# Mutating a nanobody against a DUF371 protein

The target is a DUF371 domain-containing protein from Ignisphaera.

Target sequence: MVIISKEYLEARGHPMIRALHTTTFEITKDSDIGPRGDCIIGVKLDRGVGELDEKFKNILRKDFSIVLIALYTEDNIGDIVIATGSSKLLLSDNRRIVVRKSSFIGPETLAIRANKAARDINREFIKRIQDTSIKIYIELYAIDLEDSINPRLNMLLKLM

Starting nanobody, numbered sequentially rather than by an antibody scheme: QVKLQESGGGLVQPGGSLRLSCASSVPVSGFLFVGWYRQAPGKQRELVAGIRFNGGIKYADSVKGRFTISRDDAKNTVFLQMNSLTTEDTAVYYCNALLYGDGRVNEYWGQGTQVTVSS

Modelled complex:
């Protein structure tokens, strides 16, 4: 049986969202987007990656874990991004969440080896969120594909 | 409805080989995860081998070097090649898959296939 932890986050749209970056996307607590913000797909984020629940973070720090990111508006326009966790994730930045196609990790990195970066996100969704009045719902799933904590611990205790 | 059907189990002597198959009613290329679990009498179900959406593979330590998992997208089938079998490999083997749909992550199981390693 796999272990799943969920997080729910909210952000807002912005007219300057371009979502053209080829290797990352970012959601930020900032309210504005600078000229180099091609990766930003949401502003006024409620919690950065460091503020996520510890159970959720513990699953993300498993090298075989899967991370699913569901993004959608109130009228159910959205997209799904799938990525992996890593034992090297820092999960310490309190202002942003970054998802990467590469394996690079910074304090803000939620997940790596993603199947989509900003450019790859559904363009109907991107067009919809080019408005500060639009709320973006963010559902995060951390999936532990090994039942390694509970069954392995029990098995080790029985063998020892 | 997603259906997984295992085949290829049976009785085999120690040192022998078996190949398990898991046929899927939907494209296996869409799975977040697909793999094999096993459950021996009196033990908890444990992961044997699995493949993530991006092709990453994991093996249990007890089967590394002896078992090989593979996925054939054209046949919608996942395979487990089991070599150098021992009596400790005796278990019911289950195919397991994860798929996102209807706003959630859904888990699917096959009915299982018995593998018995006995002289």

All structures and binding changes here come from a model's assessment of each interface, not from measurement.

## Mutant 1

The starting binder is our template, the design to beat. Its F33 contacts target F64 and L145, I57 grazes target F64, and Y100 rests on target L68, I80 and Y141. Does the F33Y, I57P, Y100F mutant improve binding?

Prediction: Yes, an improvement. It becomes the template.

Y33 and F100 keep the same partners, while P57 has no steady contact. Binder N54 gains a hydrogen bond to the target R113 backbone, though binder Y37 loses its bond to target L145. Phenylalanine may suit its largely nonpolar patch, but no mutation can be credited alone.

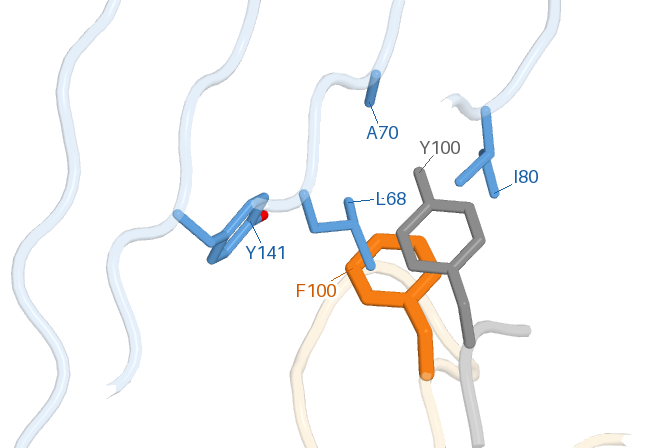
Y100F beside target L68, I80 and Y141, with the old side chain gray, the new orange and target residues blue. The close-ups each come from a single predicted structure, whose polar contacts are dashed; a bond that most other predictions lack is treated as absent in the text.

## Mutant 2

Binder F53 lies against target I82, A83 and T84, G55 grazes target R113, and G101 has no steady partner. Should F53K, G55V and G101A together be avoided?

Prediction: Yes, binding drops sharply.

The binder shifts. V55 reaches target R113, but K53 only brushes target I82. Lost aromatic packing may contribute, as may reduced loop flexibility without the glycines.

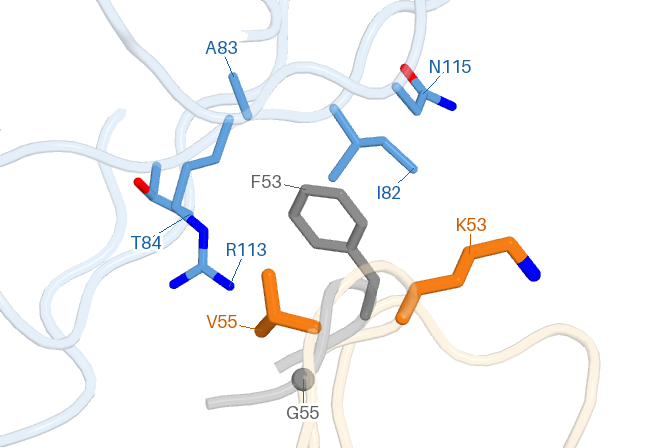
F53K and G55V near target I82, T84 and R113.

## Mutant 3

Binder L32 contacts target L68 and I82, Y33 meets target F64 and L145, and G56 skims that F64. What would you expect from L32F, Y33S and G56D?

Prediction: Expect much weaker binding.

The binder docks differently. F32 adds target I66 and I143, but S33 loses the ring's partners and D56 has no steady contact. Serine is probably too small to cover this hydrophobic surface.

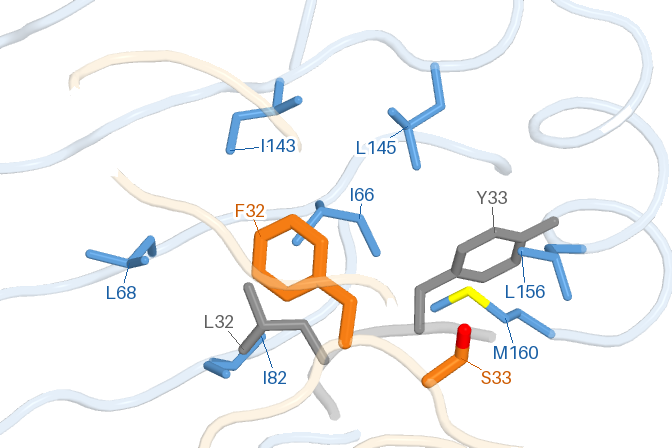
L32F and Y33S with target I66, L68, I82 and L145.

## Mutant 4

Binder Y33 leans on target F64 and L145, G50 grazes that F64, and N54 hydrogen-bonds to target R113. Do Y33H, G50R and N54G strengthen the binder's hold?

Prediction: No, binding gets far weaker.

No reliable arrangement emerges, so contacts cannot explain the loss. Arginine may be too bulky for glycine's place.

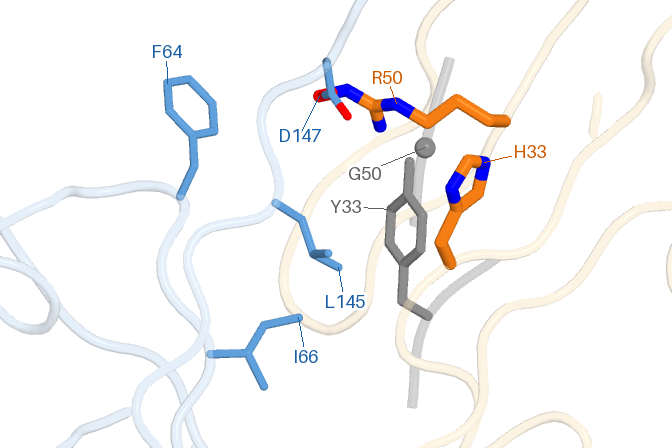
Y33H and G50R near target F64, I66 and L145.

## Mutant 5

Binder G50 and G56 lightly touch target F64, while the backbone of binder G103 hydrogen-bonds to target Y141. Do G50S, G56I and G103P damage the interface?

Prediction: Yes, binding likely suffers badly.

The binder cannot be placed with confidence. Replacing these glycines could distort the loops, especially with proline, which restricts the backbone and lacks an amide hydrogen.

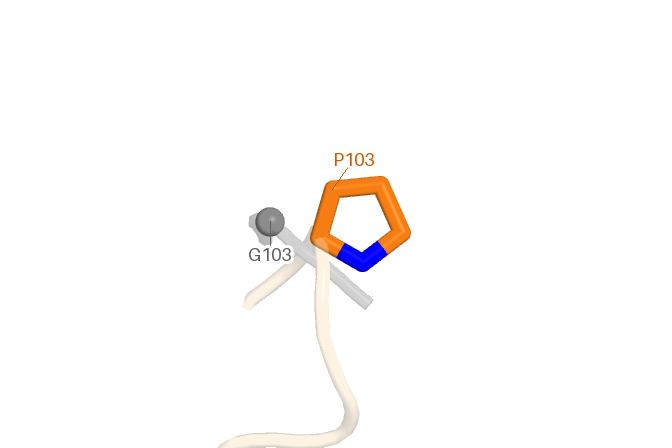
G103P, with the mutant laid onto the template's pose.

## Mutant 6

Binder F53 covers target I82, A83 and T84, N54 bonds to target R113, and K58 contacts target F64. Assume F53K, N54D and K58L are introduced. Does binding drop?

Prediction: No, it is expected to rise. This becomes the template.

In a shifted pose, K53 retains target I82, D54 hydrogen-bonds to target N115, and L58 meets target F64. Binder L32 and Y33 gain target I66, and binder Y37 regains the target L145 backbone. This rearrangement may explain the gain. F53K also appears in mutant 2, so its company evidently matters.

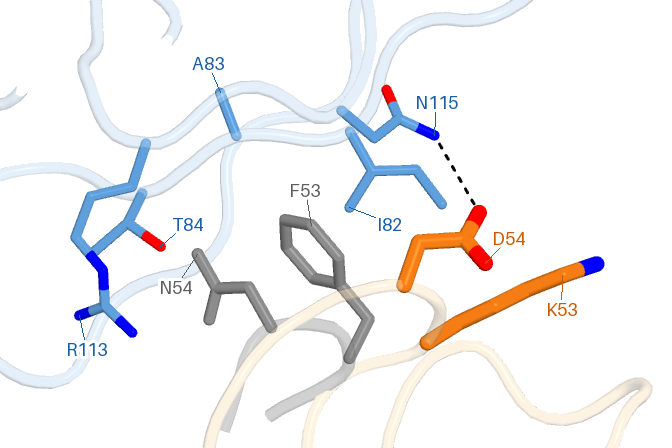
F53K and N54D beside target I82, R113 and N115.

## Mutant 7

Binder G30, G55 and R104 have no steady target contacts. Does the G30T, G55V, R104E mutant improve binding?

Prediction: No, it is about the same, and the template stays.

V55 meets target A83 and T84, and its backbone bonds to target R113. Meanwhile, binder R52 loses its own bond there and its packing on target I82 and A83, so gains and losses may cancel. T30 and E104 remain unengaged.

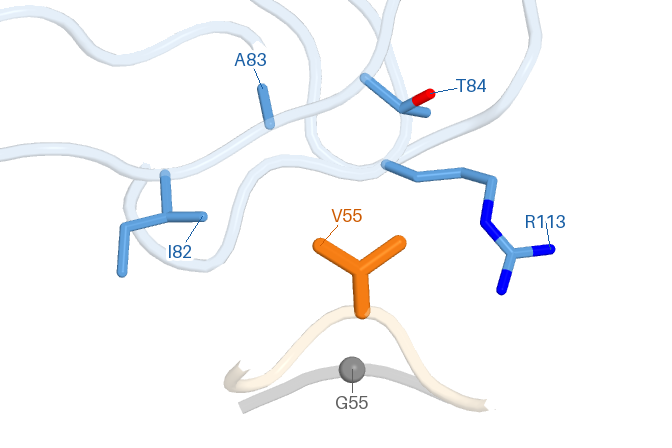
G55V near target A83, T84 and R113.

## Mutant 8

Binder Y33 contacts target I66 and L145, and Y59 grazes target F64. Binder E107 lies against target M1 and V2, bonding to the latter's backbone. Should Y33I, Y59K and E107V together be avoided?

Prediction: Yes, binding drops.

I33 and K59 keep similar contacts, but V107 retains only packing against target V2. The bond from binder D54 to target N115 also disappears. Lost hydrogen bonding is a plausible cause.

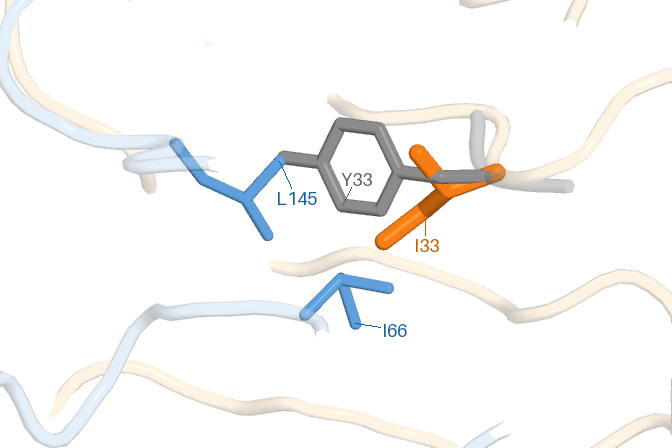
Y33I beside target I66 and L145.

## Mutant 9

Binder G56 brushes target R113, Y59 skims target F64, and L98 rests on target V2. What would you expect from G56R, Y59D and L98F?

Prediction: Expect far weaker binding.

The modelled complex is too uncertain to show why. R56 might repel target R113, or F98 might crowd the interface.

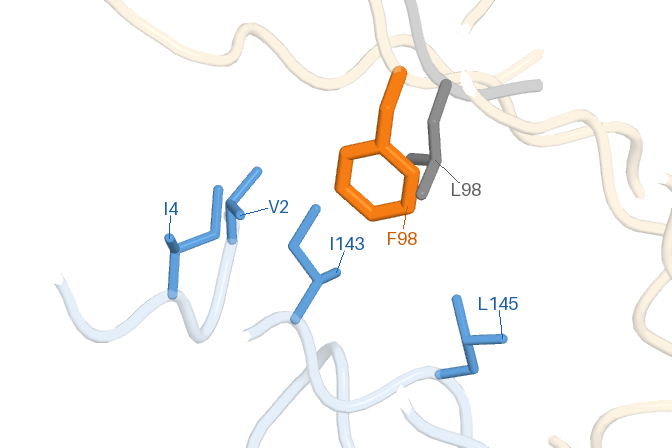
L98F with target V2, I4, I143 and L145.

## Mutant 10

Binder R52 contacts target I66, I82 and A83, and hydrogen-bonds to target T84 and the R113 backbone. Binder S29 and G55 lack steady partners. Do S29T, R52I and G55V strengthen the hold?

Prediction: Yes, binding strengthens. This becomes the template.

I52 sits on target I66 and V55 on target I82, while T29 stays unengaged. Binder L47 gains target E146. Compact hydrophobic residues may suit these strands well enough to outweigh arginine's bonds. Mutant 7 has V55 beside R52 without net benefit, suggesting that these positions interact.

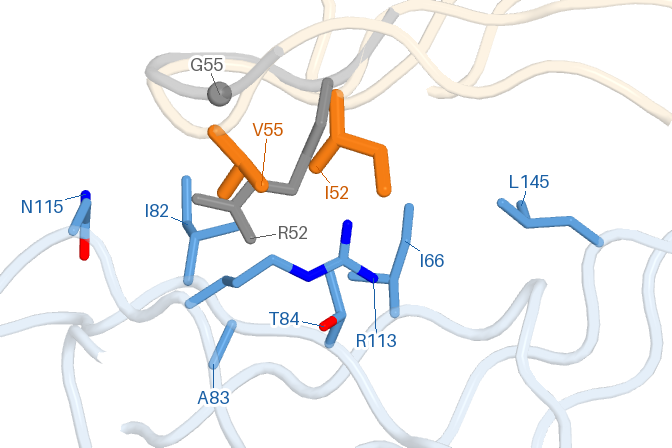
R52I and G55V near target I66, I82 and T84.

## Mutant 11

Binder D54 hydrogen-bonds to target N115, while binder N96 grazes target V2 and L98 presses against it. Do D54H, N96W and L98I damage the interface?

Prediction: Yes, binding likely suffers.

H54 bonds to the target backbone at R113 and N115, but W96 and I98 make only glancing contacts. The pose shifts, taking binder L32 and Y33 off target I66. The new bonds apparently cannot repay the lost packing.

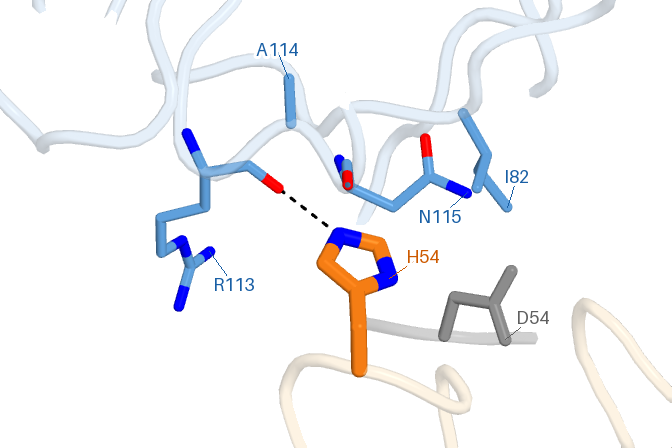
D54H beside target I82, R113 and N115.

## Mutant 12

Binder Y33 contacts target I66 and L145, V55 meets target I82, and F100 covers target L68, I80 and Y141. Assume Y33F, V55I and F100Y are introduced. Does binding drop?

Prediction: No, it is expected to stay level. The template is unchanged.

F33 keeps target L145, I55 adds target A83 and T84, and Y100 retains its patch. These conservative swaps suggest that the rings matter more than their hydroxyls.

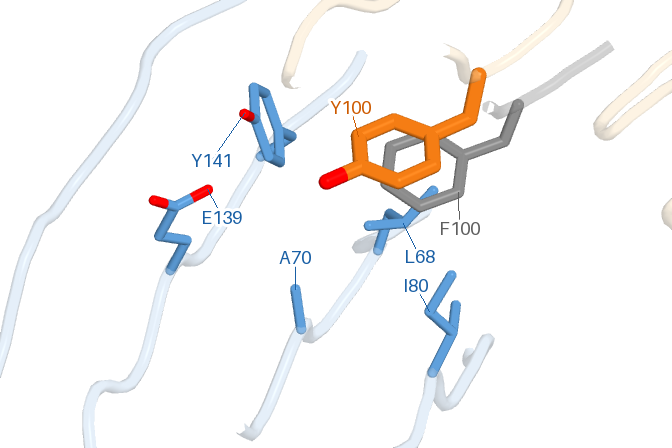
F100Y with target L68, I80 and Y141.

## Mutant 13

Binder L98 contacts target V2, F100 covers target L68, I80 and Y141, and E107 holds target M1 and V2. Does the L98V, F100V, E107Q mutant improve binding?

Prediction: No, a large regression.

The binder shifts toward the target's C-terminal end. V98 and Q107 meet target L153, Q107 bonds to the target N150 backbone, and V100 leaves the ring's patch. The valines may be too short to anchor CDR3.

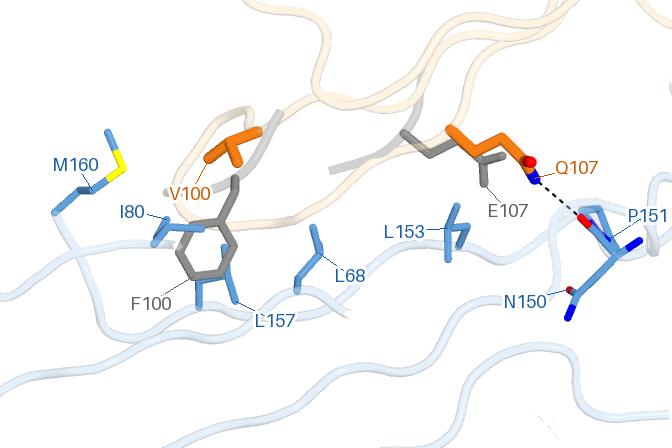
E107Q and F100V with target L68, I80, N150 and L153.

## Mutant 14

Binder L32 contacts target I66, L68 and I82, Y59 grazes target F64, and F100 rests on target L68, I80 and Y141. Should L32P, Y59N and F100W together be avoided?

Prediction: Yes, binding drops steeply.

P32 loses target I66, W100 trades target L68 for A70, and N59 stays marginal. Binder D54 loses its bond to target N115. Proline may distort CDR1, and tryptophan may overfill its site.

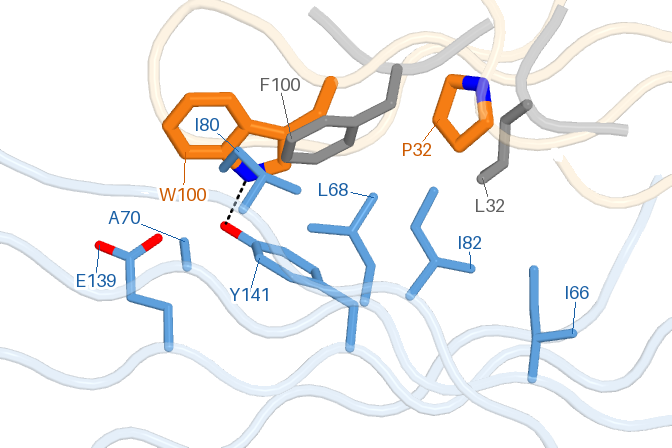
F100W and L32P near target I66, L68, A70 and I80.

## Mutant 15

Binder L32 sits on target I66, L68 and I82, G103 bonds to target Y141, and V105 contacts target I4 and I143. What would you expect from L32W, G103E and V105K?

Prediction: Expect much weaker binding.

The pose moves. W32 trades target I82 for L157, E103 lacks the backbone bond, and K105 has no steady partner. Extra bulk and charge probably fit this hydrophobic face poorly.

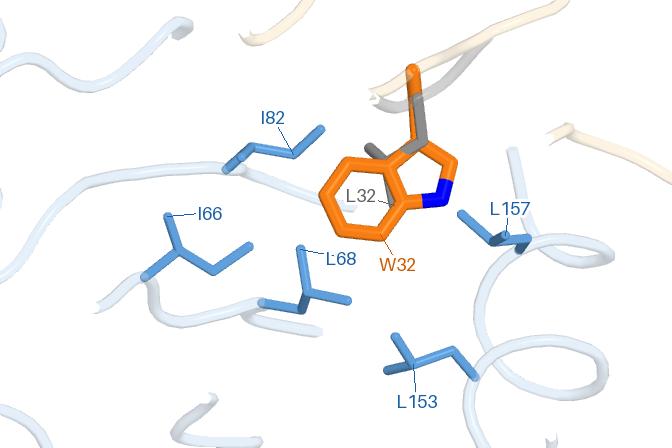
L32W near target I66, L68 and L157, with the old binder laid onto the new pose.

## Mutant 16

Binder Y33 contacts target I66 and L145, I52 shares that I66, and D54 bonds to target N115. Do Y33E, I52P and D54L strengthen the hold?

Prediction: No, binding gets far weaker.

There is no dependable complex to inspect. Possible causes include charge against a nonpolar surface, proline strain and leucine's inability to form a side-chain hydrogen bond.

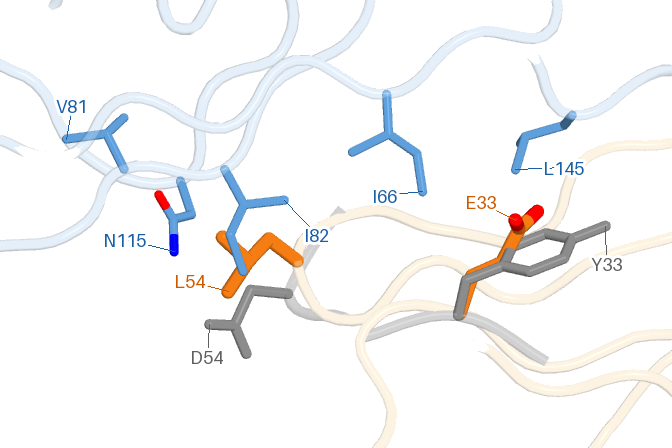
D54L and Y33E laid onto the template's pose, near target I66, N115 and L145.

## What the predictions favor

The best design is mutant 10, which carries forward the mutations of mutants 1 and 6. It is predicted to bind far better than the start, with a confidently modelled interface.

Final sequence: QVKLQESGGGLVQPGGSLRLSCASSVPVTGFLYVGWYRQAPGKQRELVAGIIKDVGPLYADSVKGRFTISRDDAKNTVFLQMNSLTTEDTAVYYCNALLFGDGRVNEYWGQGTQVTVSS

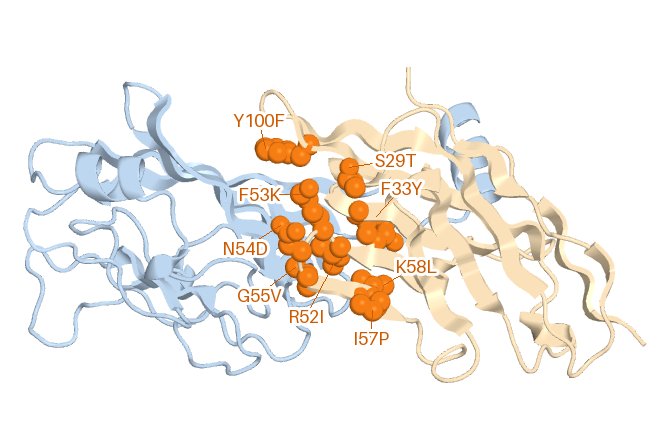
The final complex, with the target pale blue, the binder pale orange and side chains that differ from the start as orange spheres.

Because the mutations come in groups, individual preferences are inferences. The predictions favor hydrophobic coverage of the target's strands: binder L32, I52 and V55 over the patch formed by target I66, L68 and I82, and binder V105 against target I4 and I143. Phenylalanine or tyrosine suits binder position 33, against target L145, and position 100, against target L68, I80 and Y141. Binder leucines at 58 and 98 cover target F64 and V2, respectively.

Around this core, the favored design hydrogen-bonds from binder D54 to target N115, from the binder G103 backbone to target Y141, and from binder Y37 and E107 to the target backbone at L145 and V2.

The predictions disfavor combinations that put proline or an aromatic at binder position 32, remove the six-membered ring at 33 or 100, replace L98 or E107, or put charge at 105. They also favor keeping the binder's glycines at 50, 56, 101 and 103.